# Side-chain review of a minibinder against a DUF4402 protein

A phenylalanine at the end of the target's N-terminal helix is the landmark of this site, with aromatic and arginine side chains from the binder gathered around it. The target is a DUF4402 domain-containing protein from Novosphingobium, and the design is an 89-residue minibinder. All structures and effects on binding are computed by a predictive model, not measured.

Target sequence: MALIHRGTRIMRKIKHAVAVLVAGFGSLTAPHALAASANTSVVGGTASAQVAAPLQLVAVNALQFGSMAQPQVGGTLTISPSGAISTTGDMGTATAVMQTTARSAASFNVTGIAGMMFTATGVSQVTISNGSARMTVGQFTINGTFSGGQIGANGTYTFNIGGTLTAAAGQAPGTYSGTFPITVAYN

Starting design: SEEVKREFIRLWSEAFQLLMRLFAGEDEDETARRLEEALERFKKFVKENPGVGEEVRNMPTPSEARFIAHFIPRDMPEEEIERKVKELQ

The predicted pose of the binder on its target:
């Protein structure tokens, strides 16, 4: 009756939209298979998982080195992709007086076509600033490989990036911030 | 061709968002109508620009990550530093 006809009509429009959006990418695999299944009850849930394109990258967390005392000697503070901390020079002392501050690896969420492989590309180091003084962040690490990963069945992939902060002896106090570019592309 | 790729993404994203709203059941008849209109614009654009979907699929997607670090002057007495650390929690 009216509800049945409206539900069938809406489902047909959904199946058609999925087919059009997938086909718009040209030679992607499975657009015919998805179109052939457009009138099945599974399409709604499966379709949303399969149509997540184009490739997007969203930063979920910043790479947070936290608060620390000004070092007298300087050195490095390294955060691993899992959030583990290691130091050189007197950065161990600098971080120890501020143990309760938040520190974390950067984290990212990729969305795209389920099952597709992608590559992530970045830079080897960047400079962060408090307005006048600067430090470098580099030696970036990832939980996985920088050759990227495979988009999951739900259209997502998550990865973390660790890095190493290098501070000079007597590094000027203040809040240092900056950005680094990251690029993702399908293989 | 950068303009063409951006327009593809815009039209595709517009239709995709309407599709997700239709899945959510938001105002089904109106959303379905708007979706049909968005799909027609997208289909026309793709027909007029063959191969653009493959070009967009292969585009690098840039983003930026942020870094934050705070340095506190060393000349502050150690007991005052401990007190401020607790205050910053």
């Amino acid at each position: 009756m009216a509800l049945i006809h409206r539900g069938t009509r809406i489902m047909r429009k959904i199946k058609h939209a999925v087919a059009v959006l997938v086909a718009g990418f040209g030679s992607l695999t499975a657009p015919h298979a998805l179109a052939a299944s457009a009138n099945t009850s599974v399409v709604g849930g499966t379709a949303s998982a399969q149509v997540a394109a184009p490739l997007q990258l969203v930063a979920v967390n910043a790479l947070q080195f936290g608060s620390m005392a000004q070092p007298q000697v300087g050195g490095t503070l390294t955060i691993s992709p899992s959030g583990a901390i290691s130091t050189t020079g007197d950065m161990g002392t600098a971080t120890a007086v501020m143990q309760t501050t938040a520190r974390s690896a950067a984290s990212f969420n990729v969305t795209g076509i389920a099952g597709m492989m992608f590559t992530a590309t970045g830079v080897s180091q960047v400079t962060i600033s408090n307005g006048s003084a600067r430090m470098t962040v580099g030696q970036f690490t990832i939980n996985g490989t920088f050759s990227g990963g495979q988009i999951g069945a739900n259209g997502t992939y998550t990865f973390n990036i660790g890095g190493t902060l290098t501070a000079a002896a007597g590094q000027a106090p203040g809040t240092y911030s900056g950005t680094f570019p990251i690029t993702v592309a399908y293989n | 061709s950068e303009e063409v790729k951006r327009e593809f993404i815009r039209l595709w994203s517009e239709a995709f968002q309407l599709l997700m709203r239709l899945f959510a059941g938001e105002d089904e008849d109106e959303t379905a109508r708007r979706l049909e209109e968005a799909l027609e614009r997208f289909k026309k654009f793709v027909k007029e620009n063959p191969g653009v979907g493959e070009e967009v699929r292969n585009m690098p997607t840039p983003s930026e990550a942020r870094f934050i670090a705070h340095f506190i002057p060393r000349d502050m007495p150690e007991e005052e530093i401990e007190r401020k650390v607790k205050e910053l929690q």

The binder's first two helices lie against the target helix that ends in this residue, Phe25. A long binder strand, Thr61 to Ile72, pairs with target strands on both sides. Each candidate makes one binder substitution in the template, meaning the best design so far.

## 1. T61I

T61I leaves predicted binding essentially unchanged and is not kept. Binder Thr61, at the start of the strand, hydrogen-bonds to the backbone of target Leu55 and touches Gln56. Isoleucine loses both interactions but rests against target Leu55 and Val184 and keeps the backbone pairing with Val184. Nonpolar contact may offset the lost hydroxyl.

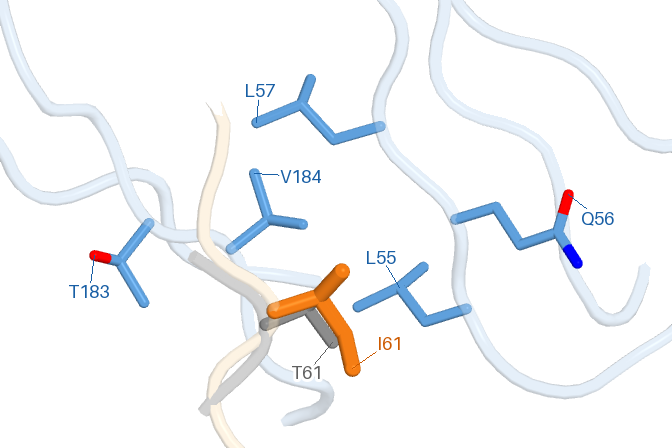
T61I, with the old side chain in gray, the new one in orange, and target Leu55, Gln56, Leu57, Thr183 and Val184 in blue. These views use one predicted model apiece and draw its polar contacts as dashes; some don't hold up in repeat predictions, and the text doesn't count them.

## 2. N58M

N58M is disfavored by the calculation, so the template stands. Binder Asn58, in the third helix, only grazes target Ala185. The methionine variant cannot be placed reliably, and the contacts do not explain the loss.

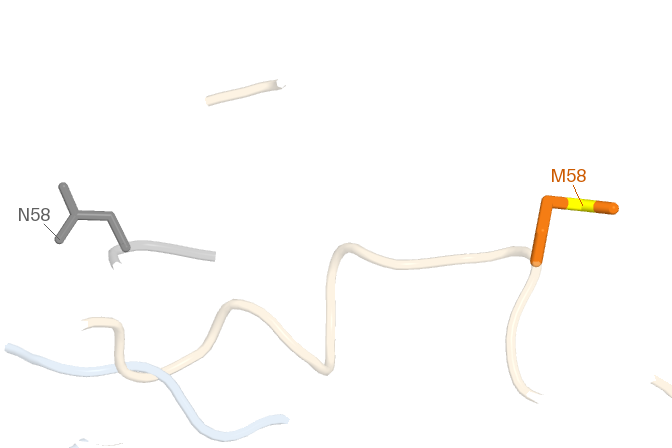
N58M, with the variant laid onto the template's pose and no target residue near enough to draw.

## 3. F16E

F16E ranks about level with the template and is set aside. Binder Phe16, in the first helix, lies against target Leu21 and Val51, whereas glutamate merely brushes Leu21 and Ser48. A carboxylate is an unlikely match for this nonpolar patch, but a new contact between binder Glu28 and target Ile10 may compensate.

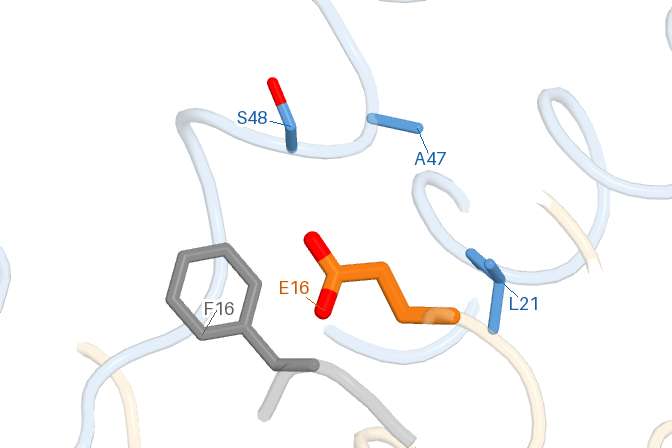
F16E near target Leu21, Ala47 and Ser48, with the old binder laid onto the new pose.

## 4. H70Y

The calculation has no clear preference for H70Y, and histidine stays. Binder His70 sits on the strand against target Ser67 and Thr175, hydrogen-bonding to the latter. Tyrosine gives up that bond, adds contact with target Gly174 and preserves backbone pairing with Gly66 and Met68. Contacts also shift elsewhere, including loss of the backbone bond between binder Ile68 and target Leu63.

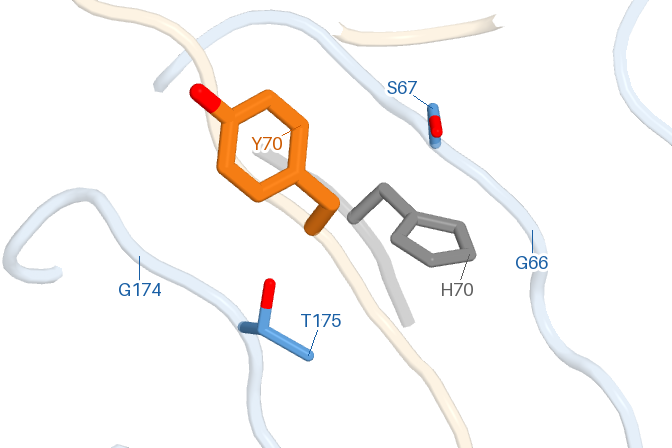
H70Y beside target Gly66, Ser67, Gly174 and Thr175.

## 5. H70F

With H70F, predicted binding is again about the same, and the template is retained. Phenylalanine meets target Ser67, Gly174 and Thr175 as tyrosine does, also without histidine's side-chain hydrogen bond. Together, these candidates suggest that the bond is dispensable when another ring covers this surface.

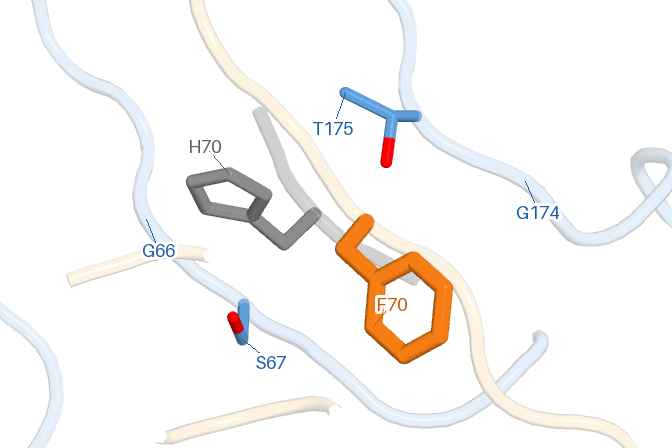
H70F beside target Gly66, Ser67, Gly174 and Thr175.

## 6. M59Y

M59Y ranks worse and is dropped. Binder Met59, in the loop before the strand, makes only glancing contact with target Val184 and Ala185. A rigid ring may fit this loop less easily than flexible methionine, but the variant has no dependable modelled pose to confirm it.

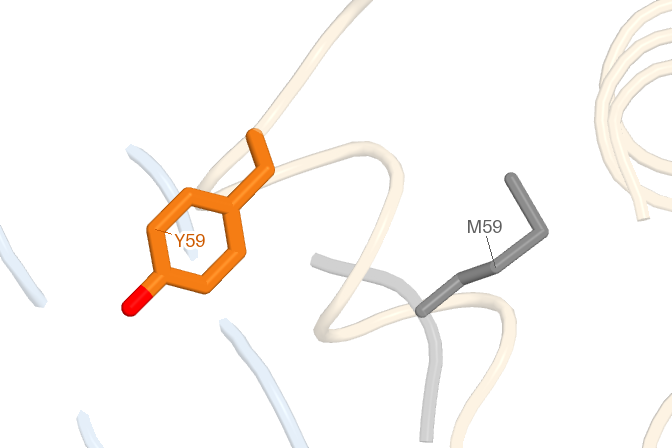
M59Y superimposed on the template's pose, with no target residue close enough to show.

## 7. R74P

R74P is neither favored nor disfavored, so arginine remains. Just past the strand, binder Arg74 hydrogen-bonds to the backbone of target Gln70 and touches Gln72. Proline makes no lasting target contact, and binder Ile72 loses its backbone bond to target Gln70. New contacts elsewhere, including binder Lys84 with target Val97 and binder Leu88 with target Ala96, may balance these losses.

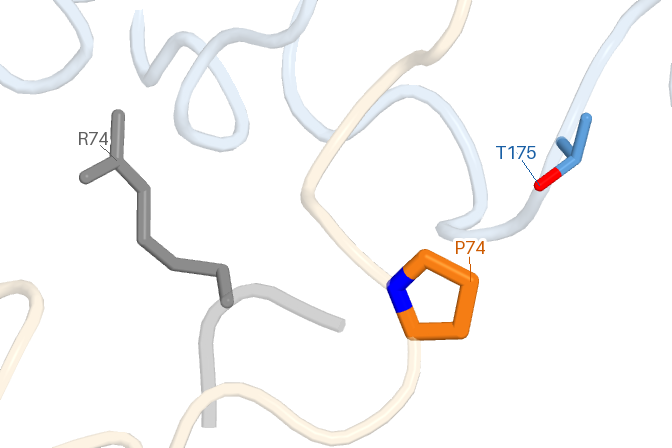
R74P and target Thr175, with the old binder laid onto the new pose.

## 8. E64K

E64K is predicted to destabilize the complex and is not adopted. Binder Glu64, on the strand, lightly touches target Ala59, Thr179 and Phe180. The lysine variant's placement is uncertain. Charge reversal could matter, but none of those neighbors is charged, so the contacts leave the cause open.

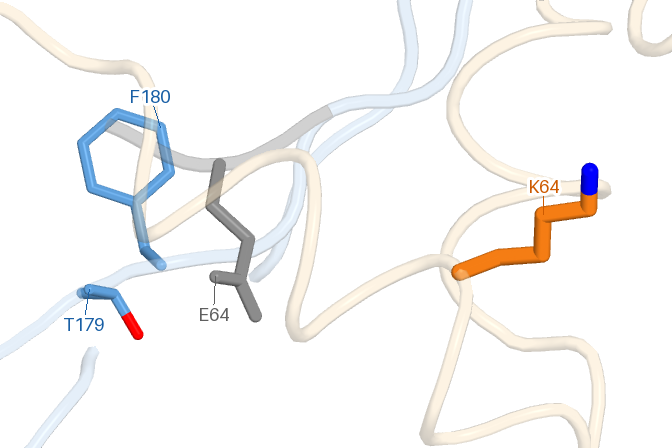
E64K near target Thr179 and Phe180, with the variant laid onto the template's pose.

## 9. I72F

I72F is inferior by the score, and isoleucine stays. Binder Ile72 ends the strand, pairing with the backbone of target Met68 and Gln70 while its side chain meets Met98. The larger ring may crowd this spot, though that is conjecture because the model cannot settle on a pose for the variant.

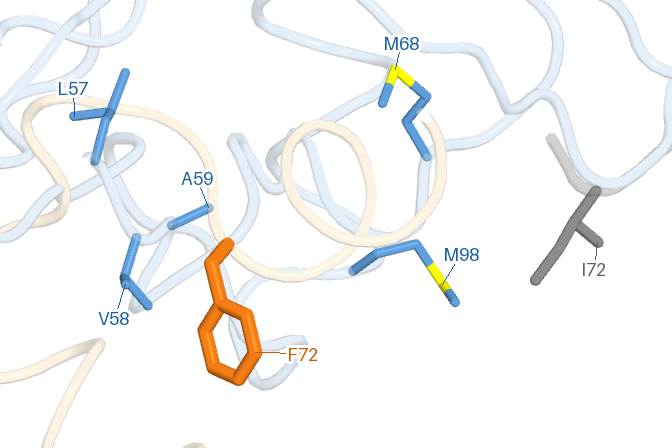
I72F laid onto the template's pose, among target Leu57, Val58, Ala59, Met68 and Met98.

## 10. F71S

Predicted binding is roughly unchanged by F71S, which is not carried forward. Binder Phe71 reaches from the strand into a pocket that includes target Met68, Met135, Leu165, Pro173 and Tyr176. Serine keeps only the contact with target Pro173 and the backbone bond to Gly174.

Losing so much nonpolar packing would usually be costly. Binder Glu54 gains a backbone bond to target Phe25, which may help, but the contacts do not fully account for the tie.

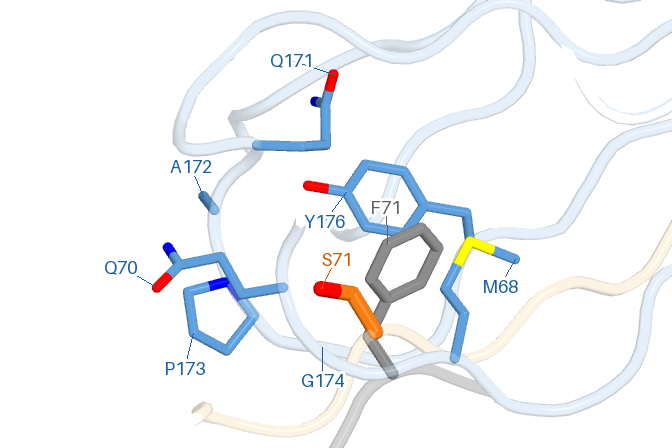
F71S with target Met68, Gln70, Gln171, Pro173, Gly174 and Tyr176.

## 11. F23I

F23I improves predicted binding, and this candidate becomes the template. Binder Phe23, late in the first helix, contacts target Ile14 and Ser48. Isoleucine keeps target Ile14, exchanges Ser48 for Ala38 and Val42, and forms a hydrogen bond from its own backbone to target Arg6. The compact aliphatic side chain plausibly sits better among these nonpolar neighbors.

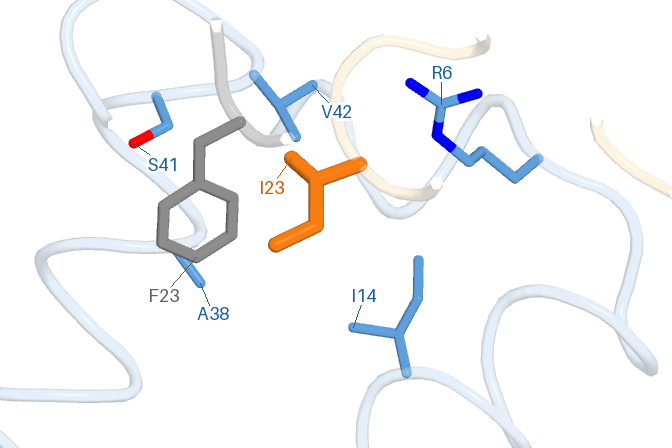
F23I with target Arg6, Ile14, Ala38, Ser41 and Val42, the old binder laid onto the new pose.

## 12. F67I

F67I is strongly favored by the calculation and joins F23I in the template. From mid-strand, binder Phe67 points into a hydrophobic pocket formed by target Leu63, Val126, Ile128, Val137, Phe140 and Phe180. Isoleucine no longer reaches target Val126 or Phe140, but gains Phe65 and keeps the backbone bond to Gly178. Binder Ser63 also gains a hydrogen bond to the backbone of target Leu57.

Beta-branched residues suit strands, and the smaller side chain may let this one seat more comfortably. Shape appears to count for more than bulk in this pocket.

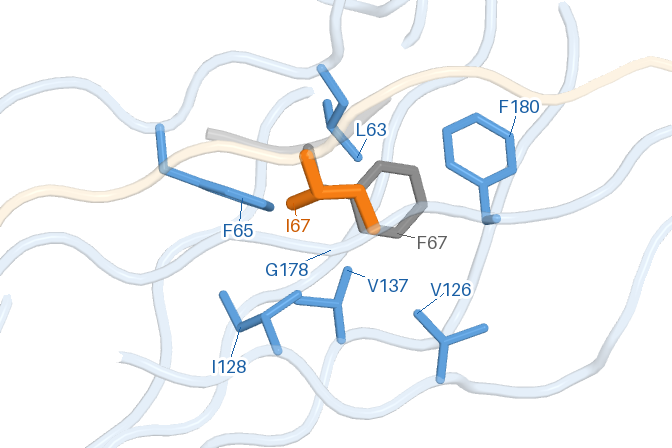
F67I among target Leu63, Phe65, Val126, Ile128, Val137, Gly178 and Phe180.

## 13. A15L

A15L sharply reduces predicted binding and is discarded. Binder Ala15, in the first helix, scarcely reaches target Leu21. Leucine packs against it, but binder Leu39 and Phe42 lose their own contacts with that residue. Target Arg6 also trades its hydrogen bond to binder Ile23 for a salt bridge with binder Asp29. The added bulk probably disturbs how the two binder helices share the target helix.

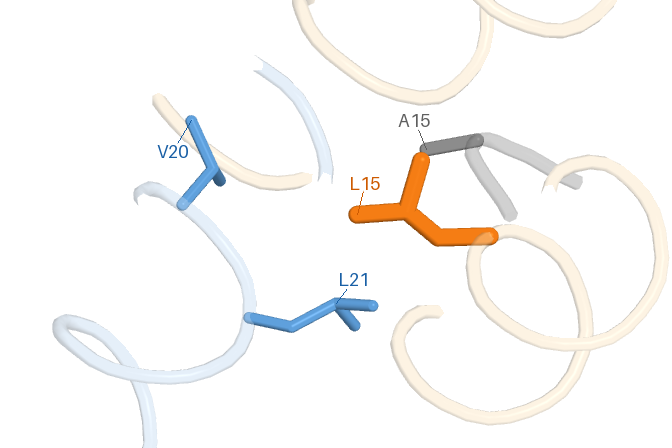
A15L beside target Val20 and Leu21, with the old binder laid onto the new pose.

## 14. I9W

I9W is about equal to the template by the score and is not retained. In the template, Ile9 of the binder's first helix only skims target Ala52 and Ala53. Tryptophan spreads across target Phe25, Ala53, Pro54, Ile113 and Tyr186. The contacts do not reveal why this broader coverage brings no advantage.

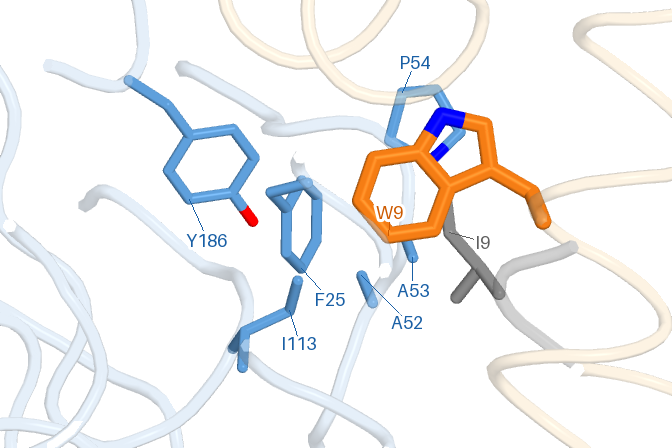
I9W with target Phe25, Ala52, Ala53, Pro54, Ile113 and Tyr186.

## 15. R66P

R66P ranks better and enters the template. Binder Arg66 engages the target only through a backbone bond to Leu63. Proline preserves that bond and adds contact with target Ala62, while binder Ile67 picks up target Thr179. The bond from binder Ile23 to target Arg6 disappears, as does the contact between binder Ile81 and target Met98.

Proline lacks an amide hydrogen and often disrupts strands, but its carbonyl can still accept a hydrogen bond. Its ring may also hold the backbone in a suitable shape here.

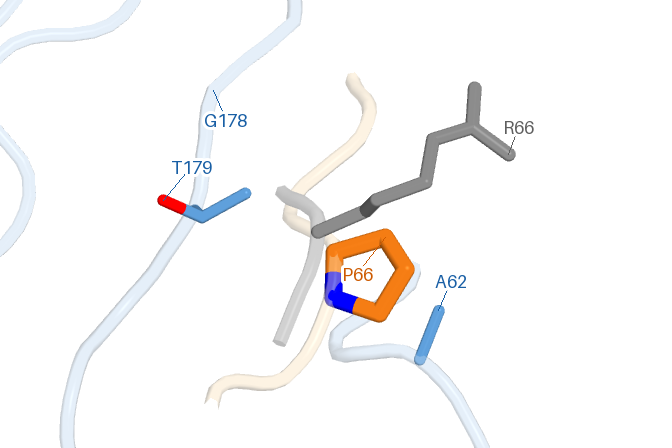
R66P beside target Ala62, Gly178 and Thr179.

## The top-ranked design

The best design overall is F23I/F67I/R66P. It ranks far better than the start, and its interface is predicted with confidence.

Final sequence: SEEVKREFIRLWSEAFQLLMRLIAGEDEDETARRLEEALERFKKFVKENPGVGEEVRNMPTPSEAPIIAHFIPRDMPEEEIERKVKELQ

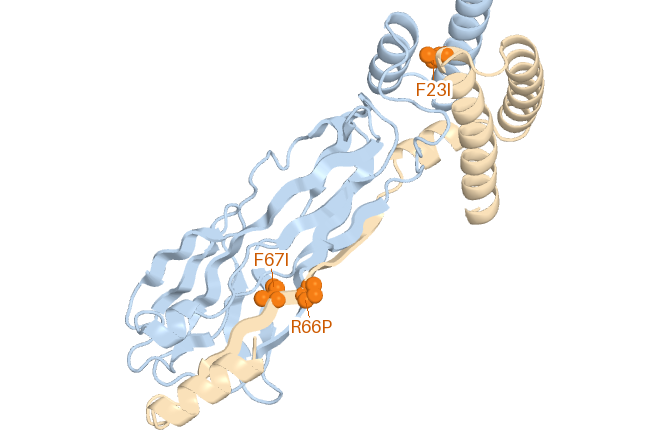
The whole final complex, with the target in pale blue, the binder in pale orange and the side chains that differ from the start as orange spheres.

## What this target wants from a binder

The predictions favor a binder strand, positions 61 to 72, paired with target Leu63 to Gln70 on one side and Gly174 to Val184 on the other. The clearest preference along it is isoleucine over phenylalanine at binder position 67, with a further gain from proline at 66. Binder position 61 accepts threonine or isoleucine, and 70 accepts histidine, tyrosine or phenylalanine. Binder Phe71 fills a broad pocket, although serine ranks similarly there.

Against the target helix, the favored design presents a nonpolar face: binder Phe8 and Trp12 on target Phe25, binder Leu19 and Leu22 on target Ile14, and binder Leu39 and Phe42 on target Val20 and Leu21. These binder positions are not varied, so their role rests on modelled contacts alone. Nearby, the calculation prefers isoleucine at binder position 23 and a small residue, alanine, at 15.

The predictions argue most strongly against leucine at binder position 15, and also against methionine at 58, tyrosine at 59, lysine at 64 and phenylalanine at 72, though those four losses lack a reliable structural explanation. Overall, they favor compact side chains that fit the existing packing over added bulk.